Mutational analysis of a minibinder against ribosomal protein uL18

The binder covered a face of β-strands, with adjoining loops and helices, on large ribosomal subunit protein uL18 from Actinomycetes. This surface combined exposed hydrophobic side chains with small polar residues and several arginines and lysines.

Target sequence: MVGTPQRPRLVVTRSQRHVFVQIVDDSKGITLASASTMEKDLRAASETKSDKARSVGALVAERAKAAGIDAVVFDRGGNKYHGRVAAVADGAREAGLTL

Starting binder, 81 residues with three helices: SEEEERIARVMFKFLVQEMKEMRREAKGEGGISDEEYLRMLRREFRELVEDLYSDESSEEESRRNRAIARILVEIYREYLQ

Predicted complex (target, then binder):
């Protein structure tokens, strides 16, 4: 799965307690935006893991738009498309990122 | 791989950012010595790596997470230098 500079790749990585999301420009090999449930405001929130994953999706979408990115290619990072991974995608769409 | 290294560096960045945030919050409560900070960082780093080993991961996800964990250890060693 490969993104382009105009439609970079959104990558999701899960750990037991957290989700890490980054948007990657594959042509340059750099991260354009990132977000995680490890961040202070999300770490402190009393929401479920899935709700926090949705919030991370919205947060990375907001950061992407601030960097001039409107659309991405969704890369599950080897994860199945359900649970927290699906929640990230839902949150990003809700915040206006085309997936 | 370069992808796994990129992922690991982003994860480590979040760890360091959150450790520094916790230290800032503690300054309002008397502060944390450099030695105490390093002990906390080591503990939190160990947990970050351990969290990558999930019993419910797919084989592909598990293999990727183990590779990320190995790279995280190298990043951590570089950071301590």
């Amino acid at each position: 799965m490969v993104g382009t500079p105009q439609r970079p790749r959104l990558v999701v990585t899960r750990s037991q307690r957290h989700v890490f999301v980054q948007i990657v420009d594959d042509s340059k090999g750099i991260t354009l935006a990132s977000a995680s449930t490890m961040e202070k405001d999300l770490r402190a929130a009393s929401e479920t893991k899935s709700d926090k994953a949705r919030s991370v999706g919205a947060l990375v979408a907001e950061r992407a738009k601030a960097a001039g990115i409107d659309a991405v290619v969704f890369d599950r990072g080897g994860n199945k498309y359900h649970g927290r991974v699906a929640a990230v995608a839902d949150g990003a769409r809700e915040a206006g990122l085309t997936l | 791989s370069e992808e796994e290294e990129r992922i690991a560096r982003v994860m480590f960045k979040f760890l360091v950012q959150e450790m520094k945030e916790m230290r800032r919050e503690a300054k309002g409560e008397g502060g944390i010595s450099d030695e105490e900070y390093l002990r906390m960082l080591r503990r939190e780093f160990r947990e970050l790596v351990e969290d990558l080993y999930s019993d419910e991961s797919s084989e592909e996800e598990s293999r990727r997470n183990r590779a990320i964990a190995r790279i995280l250890v190298e990043i951590y060693r570089e950071y301590l230098q």

All structures were computed, and changes in binding reflect a model's assessment of each mutant's interface rather than measurements. Residues belong to the binder unless marked as the target's.

1. Glu21Gly/Glu25Arg probably made no real difference to predicted affinity. Both helix 1 glutamates had formed salt bridges with target Lys40. Gly21 made no steady contact, and Arg25 lay against that lysine despite their like charges, so the bridges appeared dispensable. The starting design remained the current lead.

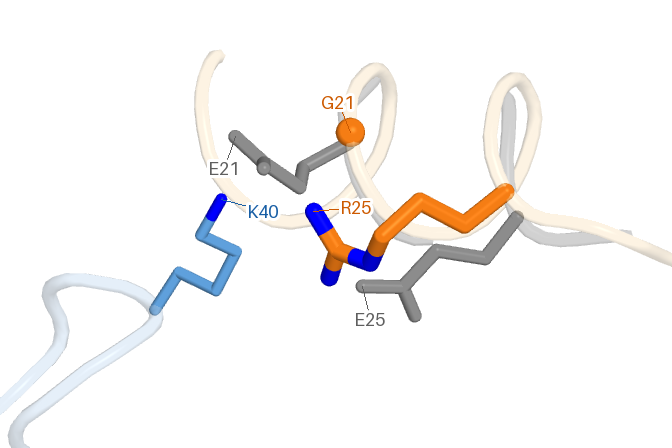
Glu21Gly/Glu25Arg beside target Lys40, with old side chains gray, new ones orange and target residues blue. Throughout, dashed lines are the polar contacts of just the one model drawn; only those that persist from model to model count as bonds in the text.

2. With Phe14His/Met22Asp, the target was predicted to be held more weakly. In helix 1, Phe14 had rested on target Phe20, Ser34, Ala35, Ser36, Met38 and Glu39. Histidine hydrogen-bonded to both serines but lost target Phe20 and Met38, while Asp22 paired with target Arg43. The new polar contacts may not have repaid the lost hydrophobic packing.

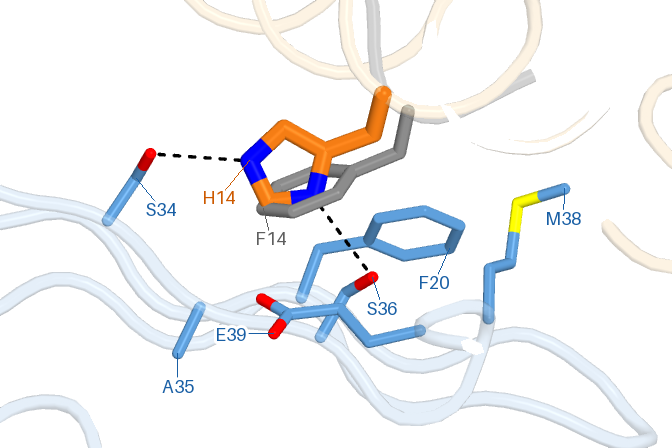
Phe14His among target Phe20, Ser34, Ala35, Ser36, Met38 and Glu39.

3. Modelled binding after Glu3Tyr/Arg6Lys deteriorated sharply. Early in helix 1, Tyr3 replaced a salt bridge to target Arg9 with packing on target Arg9 and Val11 and a hydrogen bond to target Asp75. Lys6 kept the hydrogen bond to the backbone of target Gly29 but lost arginine's contact with target Val24. Either loss could have contributed.

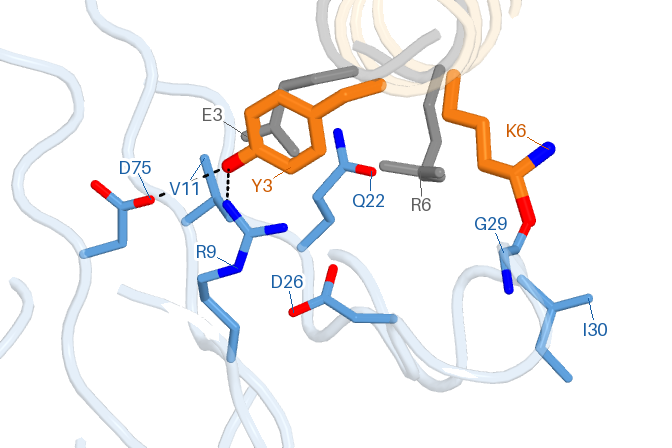
Glu3Tyr/Arg6Lys near target Arg9, Val11, Gly29 and Asp75.

4. Ile7Thr/Glu44Ala gave a probable gain in computed affinity. Thr7, in helix 1, preserved isoleucine's packing against target Thr13 and added a hydrogen bond to target Gln22, suggesting that a hydroxyl suited this polar spot. Position 44, in helix 2, had no steady target contact before or after. Both mutations were carried forward in the current lead.

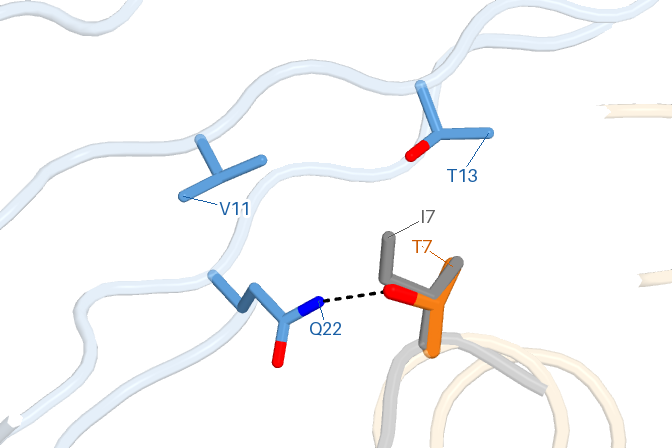
Ile7Thr beside target Val11, Thr13 and Gln22.

5. Were Lys13Glu/Glu21Arg adopted, a weaker hold on the target would be expected. Glu13 lost the hydrogen bond that lysine had made to target Ser34. Arg21 still touched target Lys40 but brought positive charge close to both it and target Arg43. As glycine had been tolerated at position 21, repulsion or the missing hydrogen bond seemed likelier causes than removal of the glutamate.

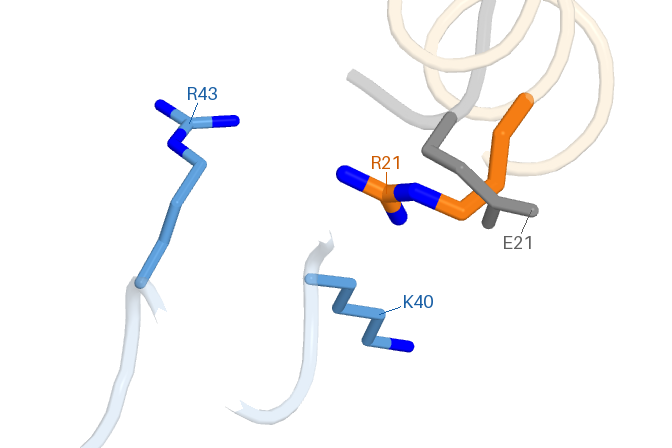
Glu21Arg near target Lys40 and Arg43.

6. Predicted binding after Asp51Leu/Glu60Lys fell steeply. Asp51, in helix 2, had made a salt bridge with target Arg17 and a backbone-to-backbone hydrogen bond with target Gln16; leucine retained only packing on the glutamine. Position 60, in helix 3, merely grazed the target in both designs, which pointed toward the lost aspartate without isolating it.

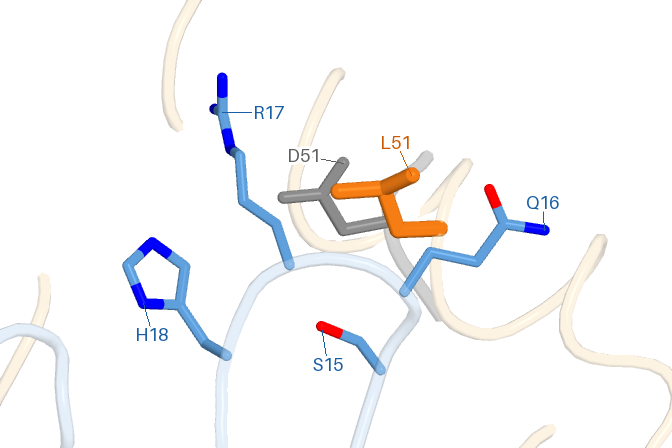
Asp51Leu beside target Ser15, Gln16, Arg17 and His18.

7. Met11Arg/Glu18Met probably caused a large loss of modelled affinity. In helix 1, Met11 had lain against target Phe20, and Glu18 had paired with target Arg43. The mutant could not be placed reliably, so its contacts were unknown. Putting a charge on a hydrophobic patch and removing a salt bridge were both plausible liabilities.

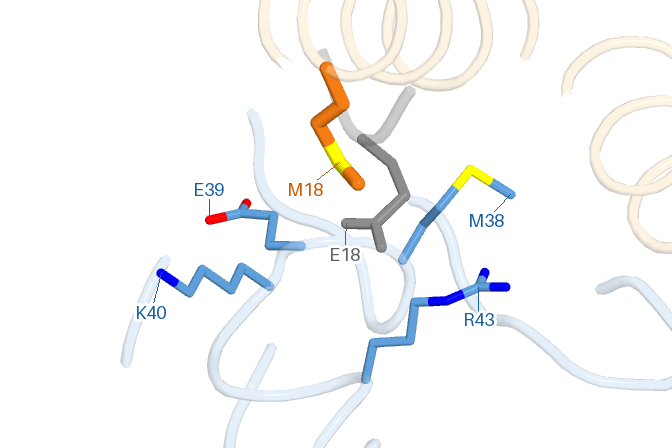
Glu18Met, overlaid on the earlier design's pose, near target Met38, Glu39, Lys40 and Arg43.

8. With Arg6Met/Glu56His, the predicted hold on the target loosened. Met6 packed against target Val24, Gly29 and Ile30 but lacked arginine's hydrogen bond to the glycine backbone, a possible cause. Loop residue 56 only brushed target Arg14 in either form. Neighbouring Asp55 gained a salt bridge and a backbone hydrogen bond to that arginine, apparently without compensating.

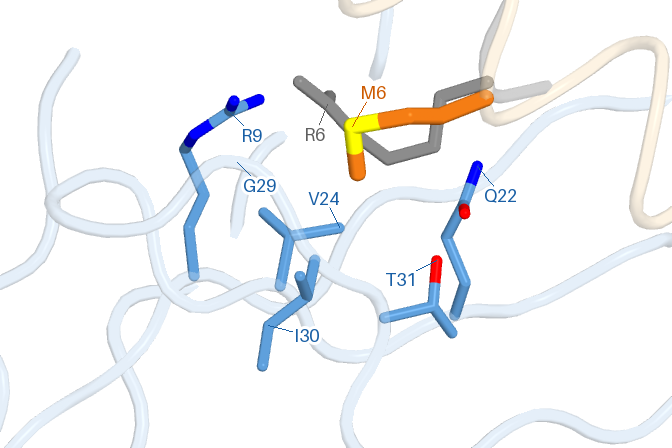
Arg6Met near target Arg9, Val24, Gly29 and Ile30.

9. Computed binding after Leu48Tyr/Glu56Trp deteriorated greatly. Position 48, in helix 2, moved from target Phe20 to target Met38, and Trp56 spread over target Arg14, Ser15 and Gln16. Meanwhile Thr7, Lys13 and Glu18 lost contacts with target Thr13, Ser34 and Arg43, respectively. The bulkier rings may have shifted the binder at the expense of helix 1.

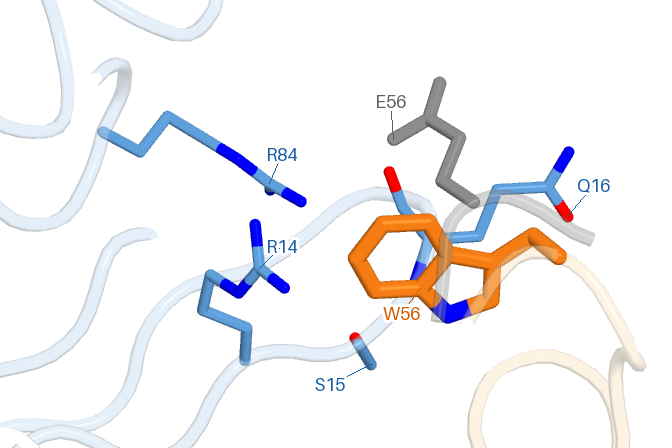
Glu56Trp near target Arg14, Ser15, Gln16 and Arg84, with the old binder overlaid on the new pose.

10. Glu3Asp/Glu56Val probably raised predicted affinity. The shorter Asp3 kept the salt bridge to target Arg9 and no longer sat near the like charge of target Asp26. Val56 hardly touched target Arg14, but Asp55 gained a salt bridge and a backbone hydrogen bond there, and Glu25 paired with target Arg43. Reduced repulsion and these additions could each have helped. This mutant became the current lead.

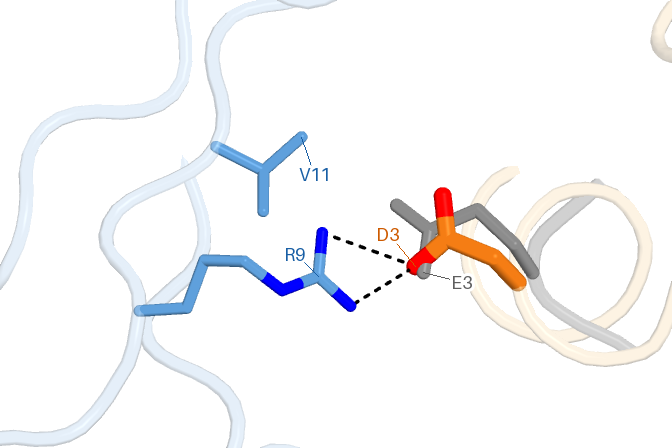
Glu3Asp beside target Arg9 and Val11.

11. With Ser57Asp/Ser58Thr, the target was expected to be held about equally tightly. In the loop, Asp57 traded a hydrogen bond to the backbone of target Lys80 for one to target His82 and a salt bridge with target Arg14. Thr58 kept serine's bond to the backbone of target Gly78. The exchanges brought no evident benefit, and the current lead was retained.

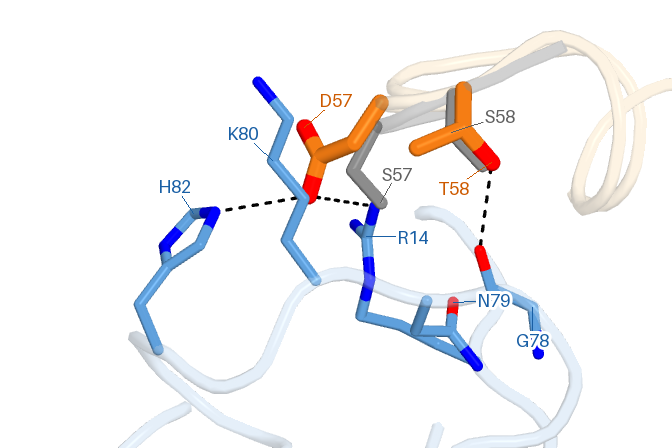
Ser57Asp/Ser58Thr near target Arg14, Gly78, Lys80 and His82.

12. Modelled binding after Thr7Ile/Gly28Glu weakened. The restored isoleucine still met target Thr13 but could not hydrogen-bond to target Gln22, while loop position 28 made no steady contact in either form. Together with mutant 4, this supported a role for the Thr7 hydroxyl, although each comparison included a second mutation.

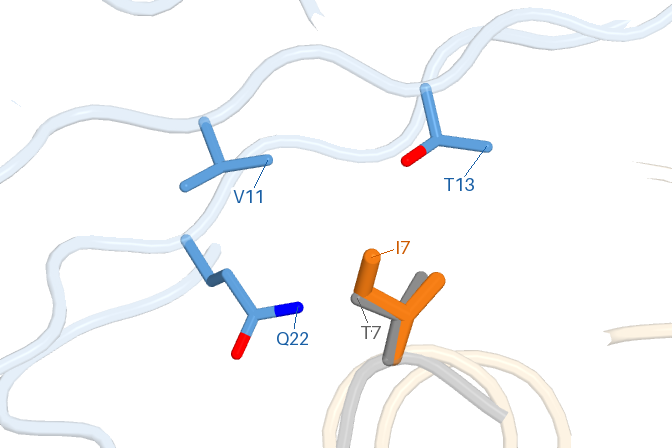
Thr7Ile beside target Val11, Thr13 and Gln22.

13. Leu15Phe/Asp51Lys probably brought a large drop in computed affinity. Leu15, in helix 1, had rested on target Met38, and Asp51 had engaged target Gln16 and Arg17. No dependable pose emerged to explain the result, though lysine might have repelled that arginine and phenylalanine might have crowded the methionine.

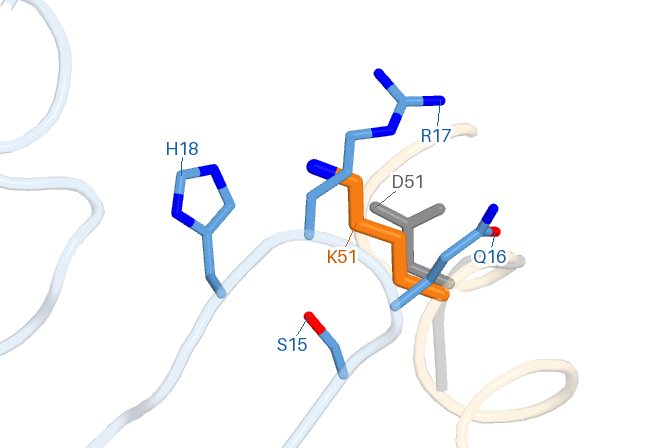
Asp51Lys, overlaid on the earlier design's pose, near target Ser15, Gln16, Arg17 and His18.

14. Were Leu15Lys/Glu60Asp adopted, a far weaker hold would be predicted. Leu15 had contacted target Met38, and Glu60 target Gly78, but the mutant's placement was too uncertain to assign new contacts. Lysine was plausibly a poor partner for methionine on this basic surface, although shortening residue 60 may also have mattered.

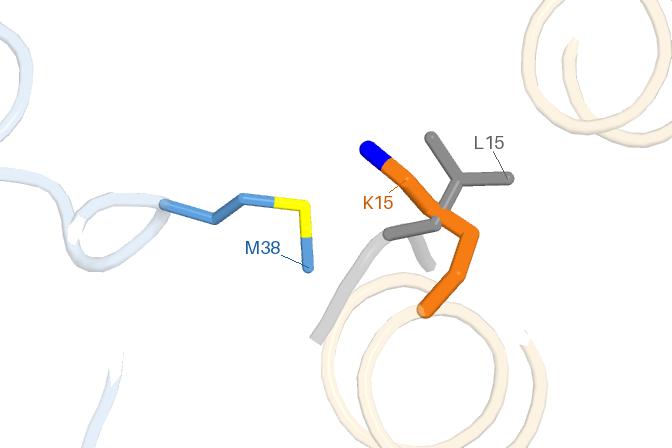
Leu15Lys beside target Met38.

15. Predicted binding after Asp3Tyr/Arg6Tyr declined severely. The mutations removed the acid paired with target Arg9 and the arginine that engaged target Val24 and Gly29. The tyrosines could not be located with confidence. As in mutant 3, the outcome suggested that the start of helix 1 depended on specific polar contacts.

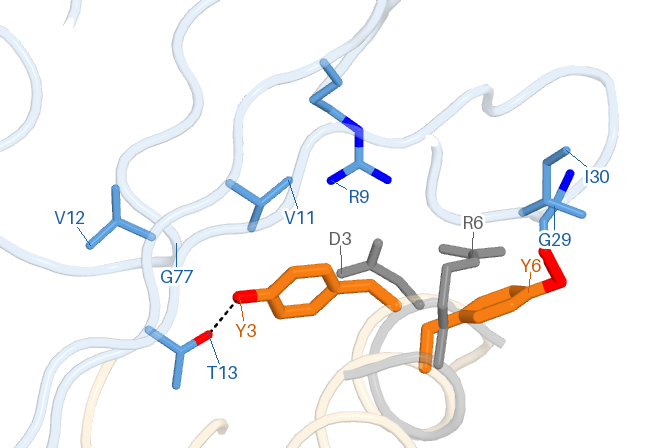
Asp3Tyr/Arg6Tyr near target Arg9, Val11, Gly29 and Ile30.

16. Asp51Glu/Leu52Phe gave a probable large loss in modelled affinity. Glu51 kept the salt bridge with target Arg17 but exchanged the backbone bond to target Gln16 for bonds to target Ser15 and the arginine's backbone. Phe52 pressed against target Ser15 and Phe20, whereas leucine had scarcely reached the target. Glu47 and Glu25 lost salt bridges with target Arg17 and Arg43, respectively, suggesting that added bulk disturbed the wider fit.

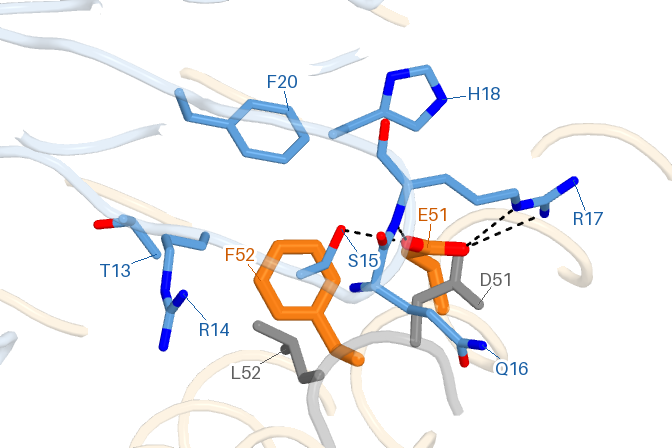
Asp51Glu/Leu52Phe near target Ser15, Gln16, Arg17 and Phe20.

17. With Arg6Asn/Leu15Glu, the target was predicted to be held much more weakly. Asn6 hydrogen-bonded to target Thr31 but gave up target Val24 and Gly29. Glu15 stayed against target Met38 and paired with target Arg43, while Glu18 lost the former and Glu25 the latter. The new salt bridge thus seemed only to displace existing contacts.

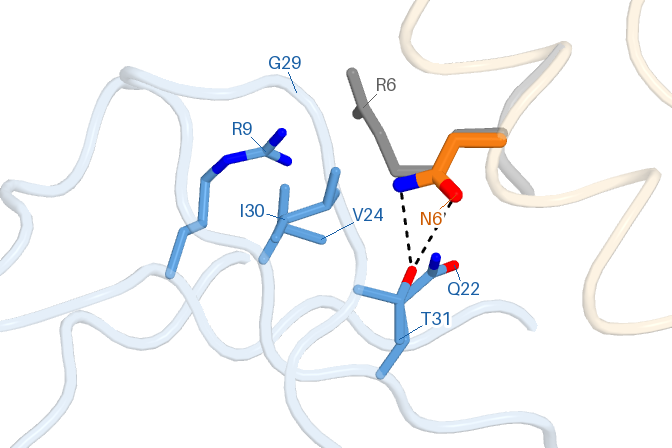
Arg6Asn near target Val24, Gly29 and Thr31.

The best design overall was mutant 10, which carried Glu3Asp/Ile7Thr/Glu44Ala/Glu56Val. Its interface was modelled confidently, and its predicted binding was far better than that of the starting design.

Final sequence: SEDEERTARVMFKFLVQEMKEMRREAKGEGGISDEEYLRMLRRAFRELVEDLYSDVSSEEESRRNRAIARILVEIYREYLQ

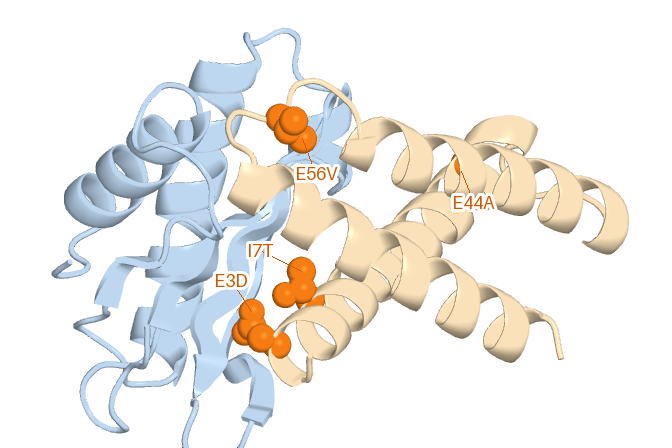
The final complex, with the target pale blue, the binder pale orange and side chains that differ from the start as orange spheres.

The predictions favored a hydrophobic centre, with Met11, Phe14 and Leu48 on target Phe20 and Leu15 on target Met38, surrounded by acids facing the target's arginines. Asp3 met target Arg9, Glu18 target Arg43, Glu47 and Asp51 target Arg17, and Asp55 and Glu61 target Arg14. They also favored hydrogen-bonding side chains of suitable reach: arginine at position 6 for the backbone of target Gly29, threonine at 7 for target Gln22, and lysine at 13 for target Ser34. Positions 25, 57 and 58 tolerated change.

Because mutations came in pairs, individual preferences remained inferences. On that basis, the predictions argued against polar or charged residues in the hydrophobic centre, new aromatic rings at positions 3, 6, 15, 48, 52 and 56, and replacement of Asp51, even by glutamate.